Q: The target is small ribosomal subunit protein bS6: MALRNYEVTYILDPTLGDDAVEGLKEKFSQNVSSAGGEIQDIKSWGKRRLAYELNGRLEGIYVTMRFDSDTGTAAELRRIMGLSDEVMRSMFVRTN

The starting nanobody, numbered sequentially along its chain, is: EVQLVESGGGLVQAGGSLRLSCVASGISIEAVPIAWYRQPPGNERDWVATILFAYIRRADSVKGRFTVSRDNAKNTLYLQMNSLEPEDTATYYCWDFLPDIWGQGTLVTVSS

Co-folded model of the target and the binder:
Amino acid sequence: MALRNYEVTYILDPTLGDDAVEGLKEKFSQNVSSAGGEIQDIKSWGKRRLAYELNGRLEGIYVTMRFDSDTGTAAELRRIMGLSDEVMRSMFVRTN
Amino acid sequence: EVQLVESGGGLVQAGGSLRLSCVASGISIEAVPIAWYRQPPGNERDWVATILFAYIRRADSVKGRFTVSRDNAKNTLYLQMNSLEPEDTATYYCWDFLPDIWGQGTLVTVSS
């Protein structure tokens, strides 16, 4: 098992309340930690205007999570985010 | 549709400098993460740097030598590479995560 450094930026539906946003952040971090990964940082950027429309929205709530995991854990998190109606877009970067 | 076009590569002596450009269309470089990657000959693509809003991250191997900047009016991301070493030889790519588009890349060759 080789750990890689990952960073995911995800954009949430702007109509979500603060509690829902925090719940999603916890859910996604737990998907990593429960699979043996390690959360390094979670940065909330807040609600931002978008340069183009996503899912009928002109705003989105941006969150960036840095984590270490094997490639399987990162792939599973990508899949889970893709199935989440609240996630309008996600971007995964392997930083090492 | 999103398009990213890299340019500015070339042959340079060790210790030299190059500035790479990534021109984006169909997406604002300010609104989404855009990254520089490089692929050394015979190796996998390695992350070089990411920029999102004012947030800039660079790989430890290039920290202090490479600088990232952007010109929002031209929708262009720049990579200023200084103090180049032969190990920096690679094809350099600009990347946007969705729809997971890479340009054709720009080759940088650093000779000793």

A: All structures and outcomes here come from comparing computed predictions, not from measurements.

Q: Is the nanobody mutant Phe97 to Leu better, worse or a tie?

A: A predicted tie. Phe97, in CDR3, rests against the target's Arg89, Ser90 and Met91, while leucine only grazes Met91, Phe92 and Val93. Binder Arg57 gains packing against target Glu7, which may offset the loss. Phe97 stays.

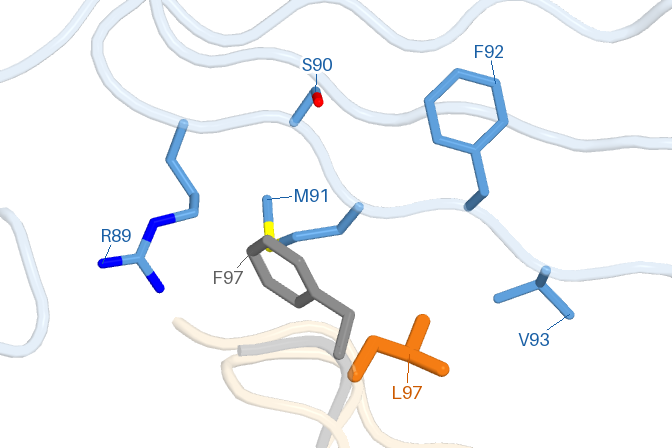
Phe97 to Leu, with the old side chain gray, the new one orange, and target Arg89, Ser90, Met91, Phe92 and Val93 blue. Each close-up shows one of several predicted models, with close polar atoms joined by dashes; a bond that most other predictions lack is treated as absent in the text.

Q: Would Thr50 to Pro, Leu52 to Arg, Phe53 to Tyr and Leu98 to Lys together disrupt binding?

A: Yes, predicted binding suffers badly. In CDR2, Thr50 has no steady contact, but Leu52 and Phe53 both lie against target Trp45 and Tyr62. In CDR3, Leu98 meets target Arg89. The mutant cannot be placed reliably on the target. Putting positive charges where leucines pack is a plausible cause, though no single edit can be blamed. All four are dropped.

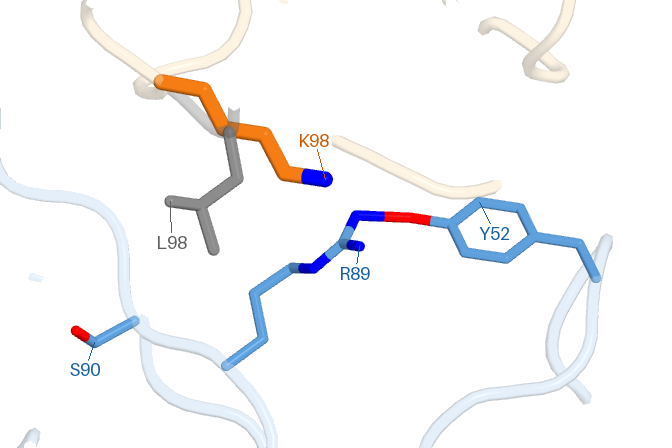
Leu98 to Lys, with the mutant laid onto the earlier design's pose, beside target Tyr52, Arg89 and Ser90.

Q: What does Ala31 to Leu mean for binding?

A: Enhanced binding is predicted. Ala31, in CDR1, makes a backbone hydrogen bond to target Tyr62. Leucine instead packs against target Ala51, and binder Tyr55 gains contact with target Lys43. The longer nonpolar side chain probably helps by reaching the loop that holds Ala51. Leu31 is carried forward.

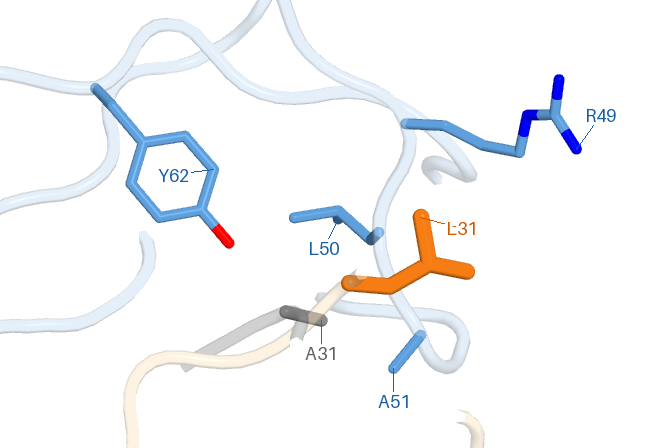
Ala31 to Leu, with target Arg49, Leu50, Ala51 and Tyr62.

Q: Is Phe97 to Ile enhancing, neutral or detrimental?

A: Detrimental to computed affinity. In the best design so far, Phe97 contacts target Ile11, Arg89, Ser90 and Met91, with a backbone hydrogen bond to Arg89. Isoleucine retains only Met91, suggesting that its shorter, branched side chain covers less of these strands. Phe97 stays.

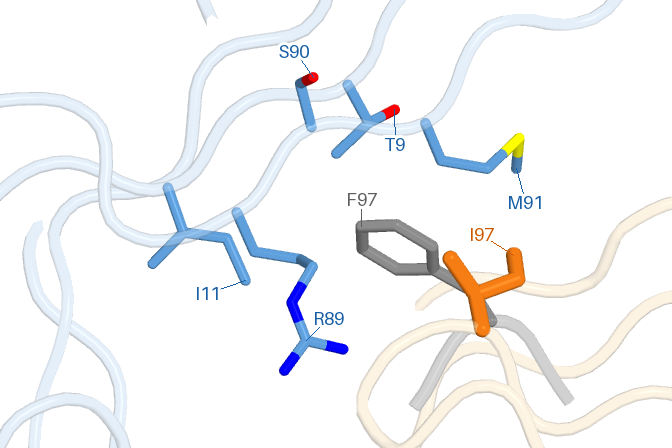
Phe97 to Ile, with target Thr9, Ile11, Arg89, Ser90 and Met91.

Q: Does Phe53 to Pro weaken binding?

A: Yes, greatly, in the prediction. The Phe53 ring sits against target Trp45, Arg48 and Tyr62, whose flat aromatic and guanidinium groups suit an aromatic partner. With proline, no dependable binding arrangement emerges. Losing the aromatic ring may be responsible, as may proline's constraint on the CDR2 backbone. The edit is discarded.

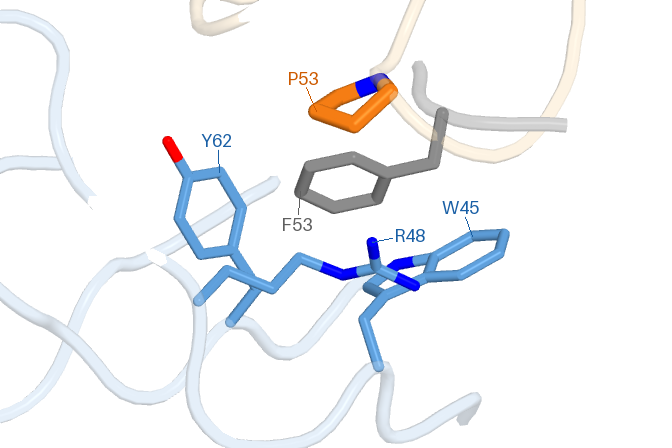
Phe53 to Pro, with target Trp45, Arg48 and Tyr62.

Q: Does the Asp100 to Glu mutant outperform the best design so far?

A: No, the two are predicted to be on par. Neither side chain at this CDR3 position makes lasting contact with the target, and the charge is unchanged, so the interface probably has little to respond to. Asp100 remains.

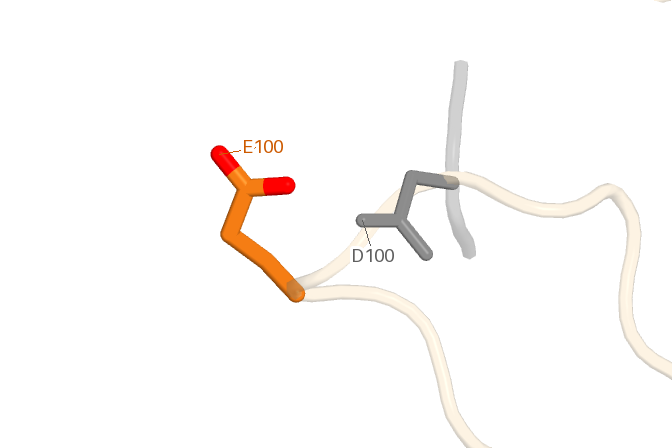
Asp100 to Glu, with the old binder laid onto the new pose and no target residue close enough to draw.

Q: Better, worse or a tie for Pro99 to Gly?

A: Better, as modelled. Pro99, in CDR3, leans on target Tyr52, which glycine hardly reaches. However, binder Val2 now packs against that tyrosine and binder Asp96 hydrogen-bonds to it, while binder Pro33 meets target Tyr62. A small, flexible residue may let its neighbours settle closer. Gly99 is kept.

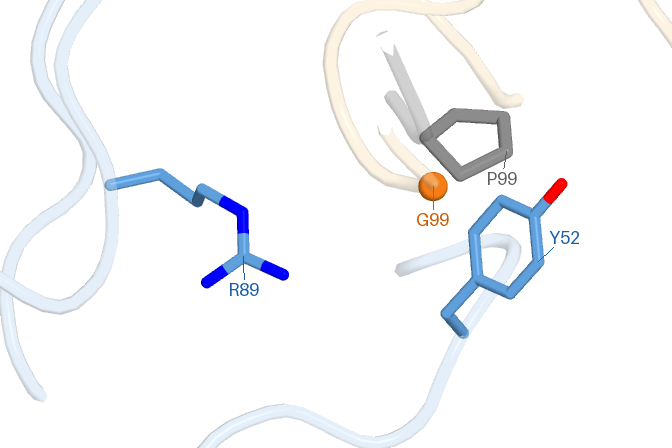
Pro99 to Gly, with target Tyr52 and Arg89.

Q: Would combining Phe53 to Val, Asp96 to Trp, Phe97 to Tyr and Gly99 to Tyr disrupt binding?

A: Yes, severe disruption is predicted. The edits remove the ring facing target Trp45, Arg48 and Tyr62, replace the aspartate bonded to target Tyr52, and add bulk at binder positions 97 and 99. Lost packing and a crowded CDR3 could both matter, but the mutant yields no trustworthy complex and the effects cannot be separated. None is kept.

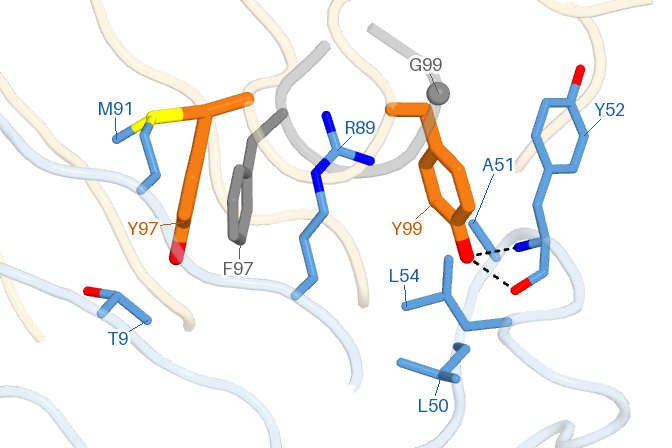
Phe97 to Tyr and Gly99 to Tyr, with target residues including Ala51, Tyr52, Arg89 and Met91.

Q: How would you sum up the effect of Gly99 to His?

A: Sharply reduced binding is expected. Histidine packs against target Tyr52, which glycine only brushes, but binder Asp96 loses its hydrogen bond there. Binder Trp95 also loses target Met91, and binder Pro33 shifts from target Tyr62 to Met91. Bulk here seems to cost more in surrounding contacts than it adds locally. Gly99 stays.

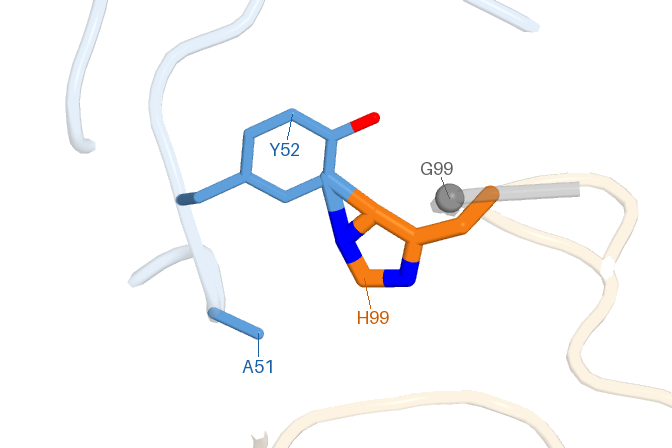
Gly99 to His, with target Ala51 and Tyr52.

Q: Would you class Arg57 to Asn as enhancing, neutral or detrimental?

A: Enhancing, by prediction. Arg57, in CDR2, forms a salt bridge with target Glu7 but also lies near the positive target Arg66. Asparagine still packs against Glu7 and hydrogen-bonds to it. Relief from repulsion probably outweighs the lost salt bridge. Asn57 is carried forward.

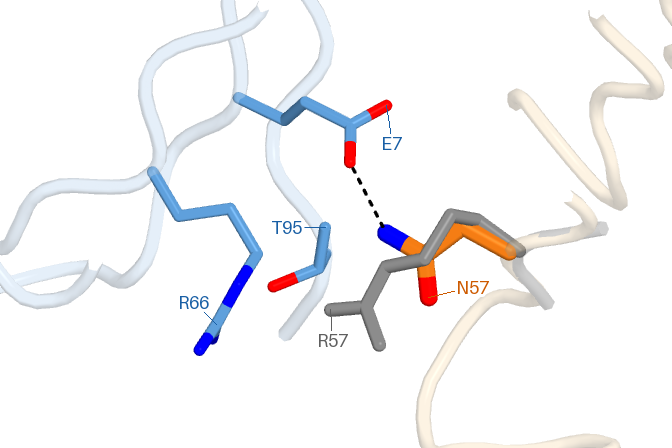
Arg57 to Asn, with target Glu7, Arg66 and Thr95.

Q: Does Pro33 to Tyr weaken binding?

A: Yes, it is predicted to. Pro33, in CDR1, contacts target Tyr62. Tyrosine trades that for a hydrogen bond to target Thr9 and packing against Thr9 and Met91. Those contacts alone do not explain the decline, though proline's compactness or rigidity may matter. Pro33 remains.

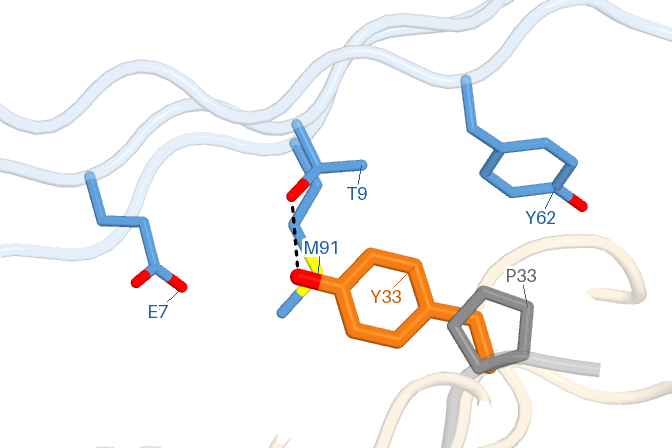
Pro33 to Tyr, with target Glu7, Thr9, Tyr62 and Met91.

Q: Is it fair to say that Thr50 to Asp outperforms the best design so far?

A: No, it is computed to underperform. Both residues only skim target Met91, but binder Tyr55 loses its packing against target Glu7. A charge beside nonpolar methionine may be costly if it sheds water without gaining a partner. Thr50 stays.

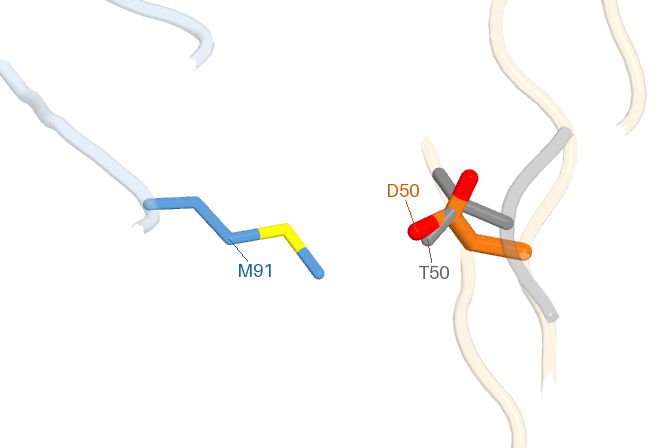
Thr50 to Asp, with target Met91.

Q: Take Ser28 to Pro, Tyr55 to Ser, Ile56 to Val and Phe97 to Ile together: better, worse or a tie?

A: Better, in the prediction. In CDR1, Pro28 just reaches target Arg49, whereas serine has no steady contact. In CDR2, Ser55 keeps tyrosine's contact with target Trp45 but gives up its hydrogen bond and packing with Glu7, and position 56 has no regular partner either way. Ile97 again holds only target Met91.

Elsewhere, binder Ile27 gains target Ala51, binder Leu31 makes a backbone hydrogen bond to target Tyr62, and binder Pro33 gains target Met91. Binder Asn57 loses its hydrogen bond to Glu7, and binder Asp60 loses contact with target Thr95 and Asn96.

A closer CDR1 fit may outweigh the losses, but no single edit earns the credit. All four are carried forward, including Ile97, which is unfavorable alone in an earlier design.

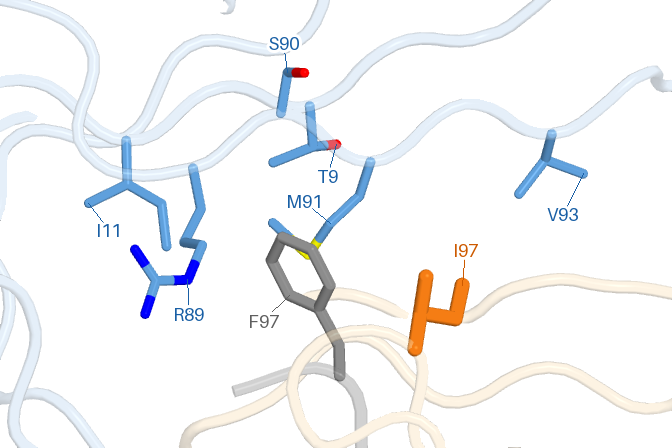
Phe97 to Ile, with target Thr9, Ile11, Arg89, Ser90, Met91 and Val93.

Q: Would Asn57 to Asp disrupt binding?

A: Yes, modelled binding weakens. Asn57 now only brushes target Glu7, Arg66 and Thr95, and aspartate brings a negative charge near Glu7. The binder's Ile27, Leu31 and Val32 also lose contacts with target Ala51, Tyr62 and Tyr52, respectively. With Glu7 and Arg66 both nearby, either charge meets a like charge, which may explain why asparagine beats both arginine and aspartate. Asn57 stays.

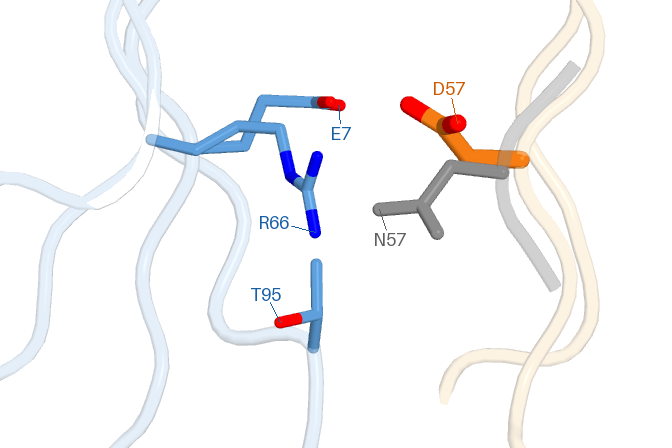
Asn57 to Asp, with target Glu7, Arg66 and Thr95.

Q: What is the consequence of Ala54 to Asp for binding?

A: Predicted binding is essentially unaltered. Both residues at this CDR2 position make only glancing contact with target Trp45, so the added charge may simply face water. Ala54 is retained.

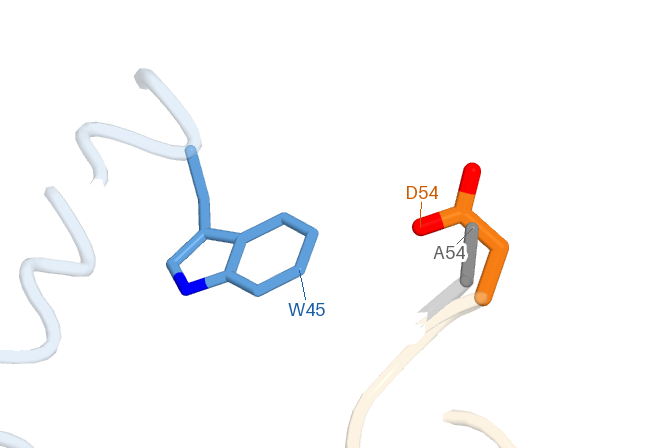
Ala54 to Asp, with target Trp45.

Q: Enhancing, neutral or detrimental: where does Arg58 to Tyr fall?

A: Neutral for computed affinity. Neither residue at this CDR2 position consistently touches the target, which probably explains why so different a side chain is tolerated. Arg58 stays.

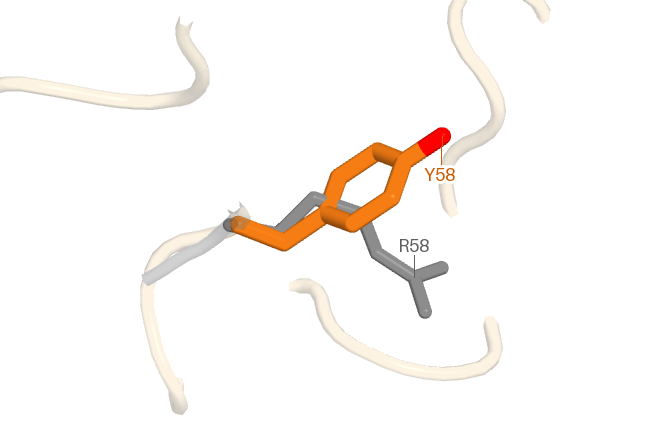
Arg58 to Tyr, with no target residue near enough to draw.

Q: Does Leu31 to Phe weaken binding?

A: Yes, according to the prediction. Phenylalanine keeps leucine's contact with target Ala51 and its backbone hydrogen bond to Tyr62, and adds packing against target Arg49, so the contacts offer no clear explanation. Since leucine also beats alanine, an intermediate size may fit best. Leu31 remains.

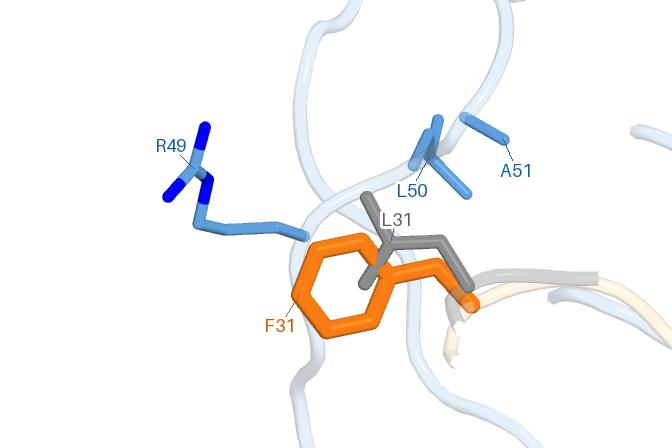
Leu31 to Phe, with target Arg49, Leu50 and Ala51.

Q: Does Leu98 to Ala outperform the best design so far?

A: No, it is predicted to fall far short. Leu98 nestles among target Ile11, Tyr52, Arg89 and Met91. Alanine loses Ile11 and scarcely reaches the others, and binder Ile27 loses target Ala51. Shortening the side chain probably leaves a largely nonpolar hollow unfilled. Leu98 stays.

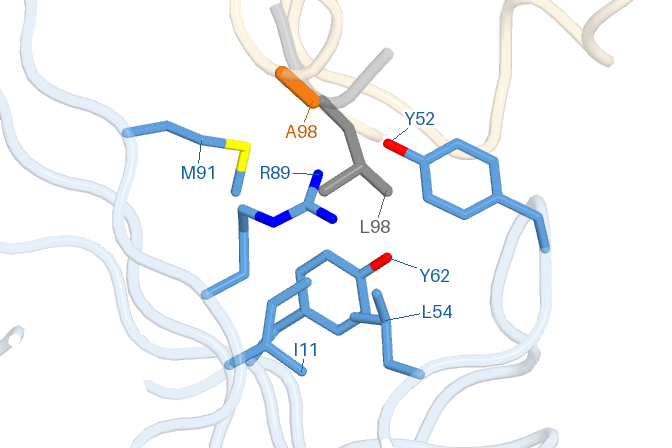
Leu98 to Ala, with target Ile11, Tyr52, Leu54, Tyr62, Arg89 and Met91.

Q: Which design is best overall?

A: The one carrying Ser28 to Pro, Ala31 to Leu, Tyr55 to Ser, Ile56 to Val, Arg57 to Asn, Phe97 to Ile and Pro99 to Gly: EVQLVESGGGLVQAGGSLRLSCVASGIPIELVPIAWYRQPPGNERDWVATILFASVNRADSVKGRFTVSRDNAKNTLYLQMNSLEPEDTATYYCWDILGDIWGQGTLVTVSS

Its predicted binding is far better than that of the starting nanobody, and its interface is modelled with confidence.

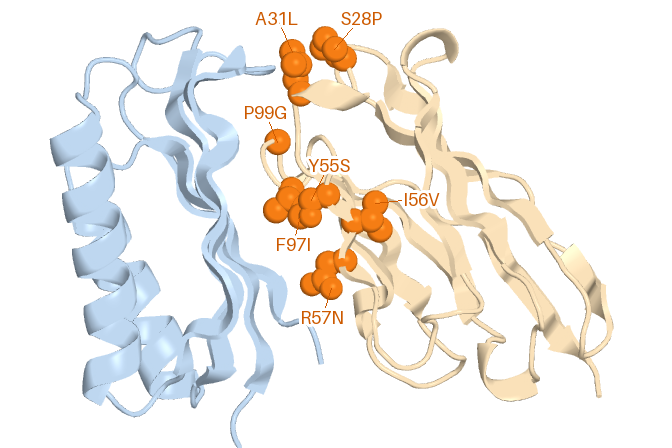
The whole final complex, with the target pale blue, the binder pale orange and side chains that differ from the start as orange spheres.

Q: What does this target want from a binder?

A: The predictions favor mostly nonpolar coverage of its strands and the neighbouring loop. Binder Leu52 and aromatic Phe53 cover target Trp45 and Tyr62, while binder Leu98 supplies hydrophobic bulk among target Ile11, Tyr52, Arg89 and Met91. Binder Pro33 and Ile97 also meet Met91, though the best hydrophobic residue at 97 may depend on the rest of the design. The binder's framework Trp47 rests on target Val93 and Thr95.

Around target Ala51 and Tyr52, they favor a medium-sized leucine at binder position 31 and glycine at 99, which appears to let binder Val2 and Asp96 engage the tyrosine. Near target Glu7 and Arg66, they favor neutral, polar asparagine at binder position 57.

In the binder, they disfavor either charge at 57, aspartate at 50, proline at 53, a shortened side chain at 98, and aromatic rings at 31, 33 or 99, even where those rings add contacts of their own.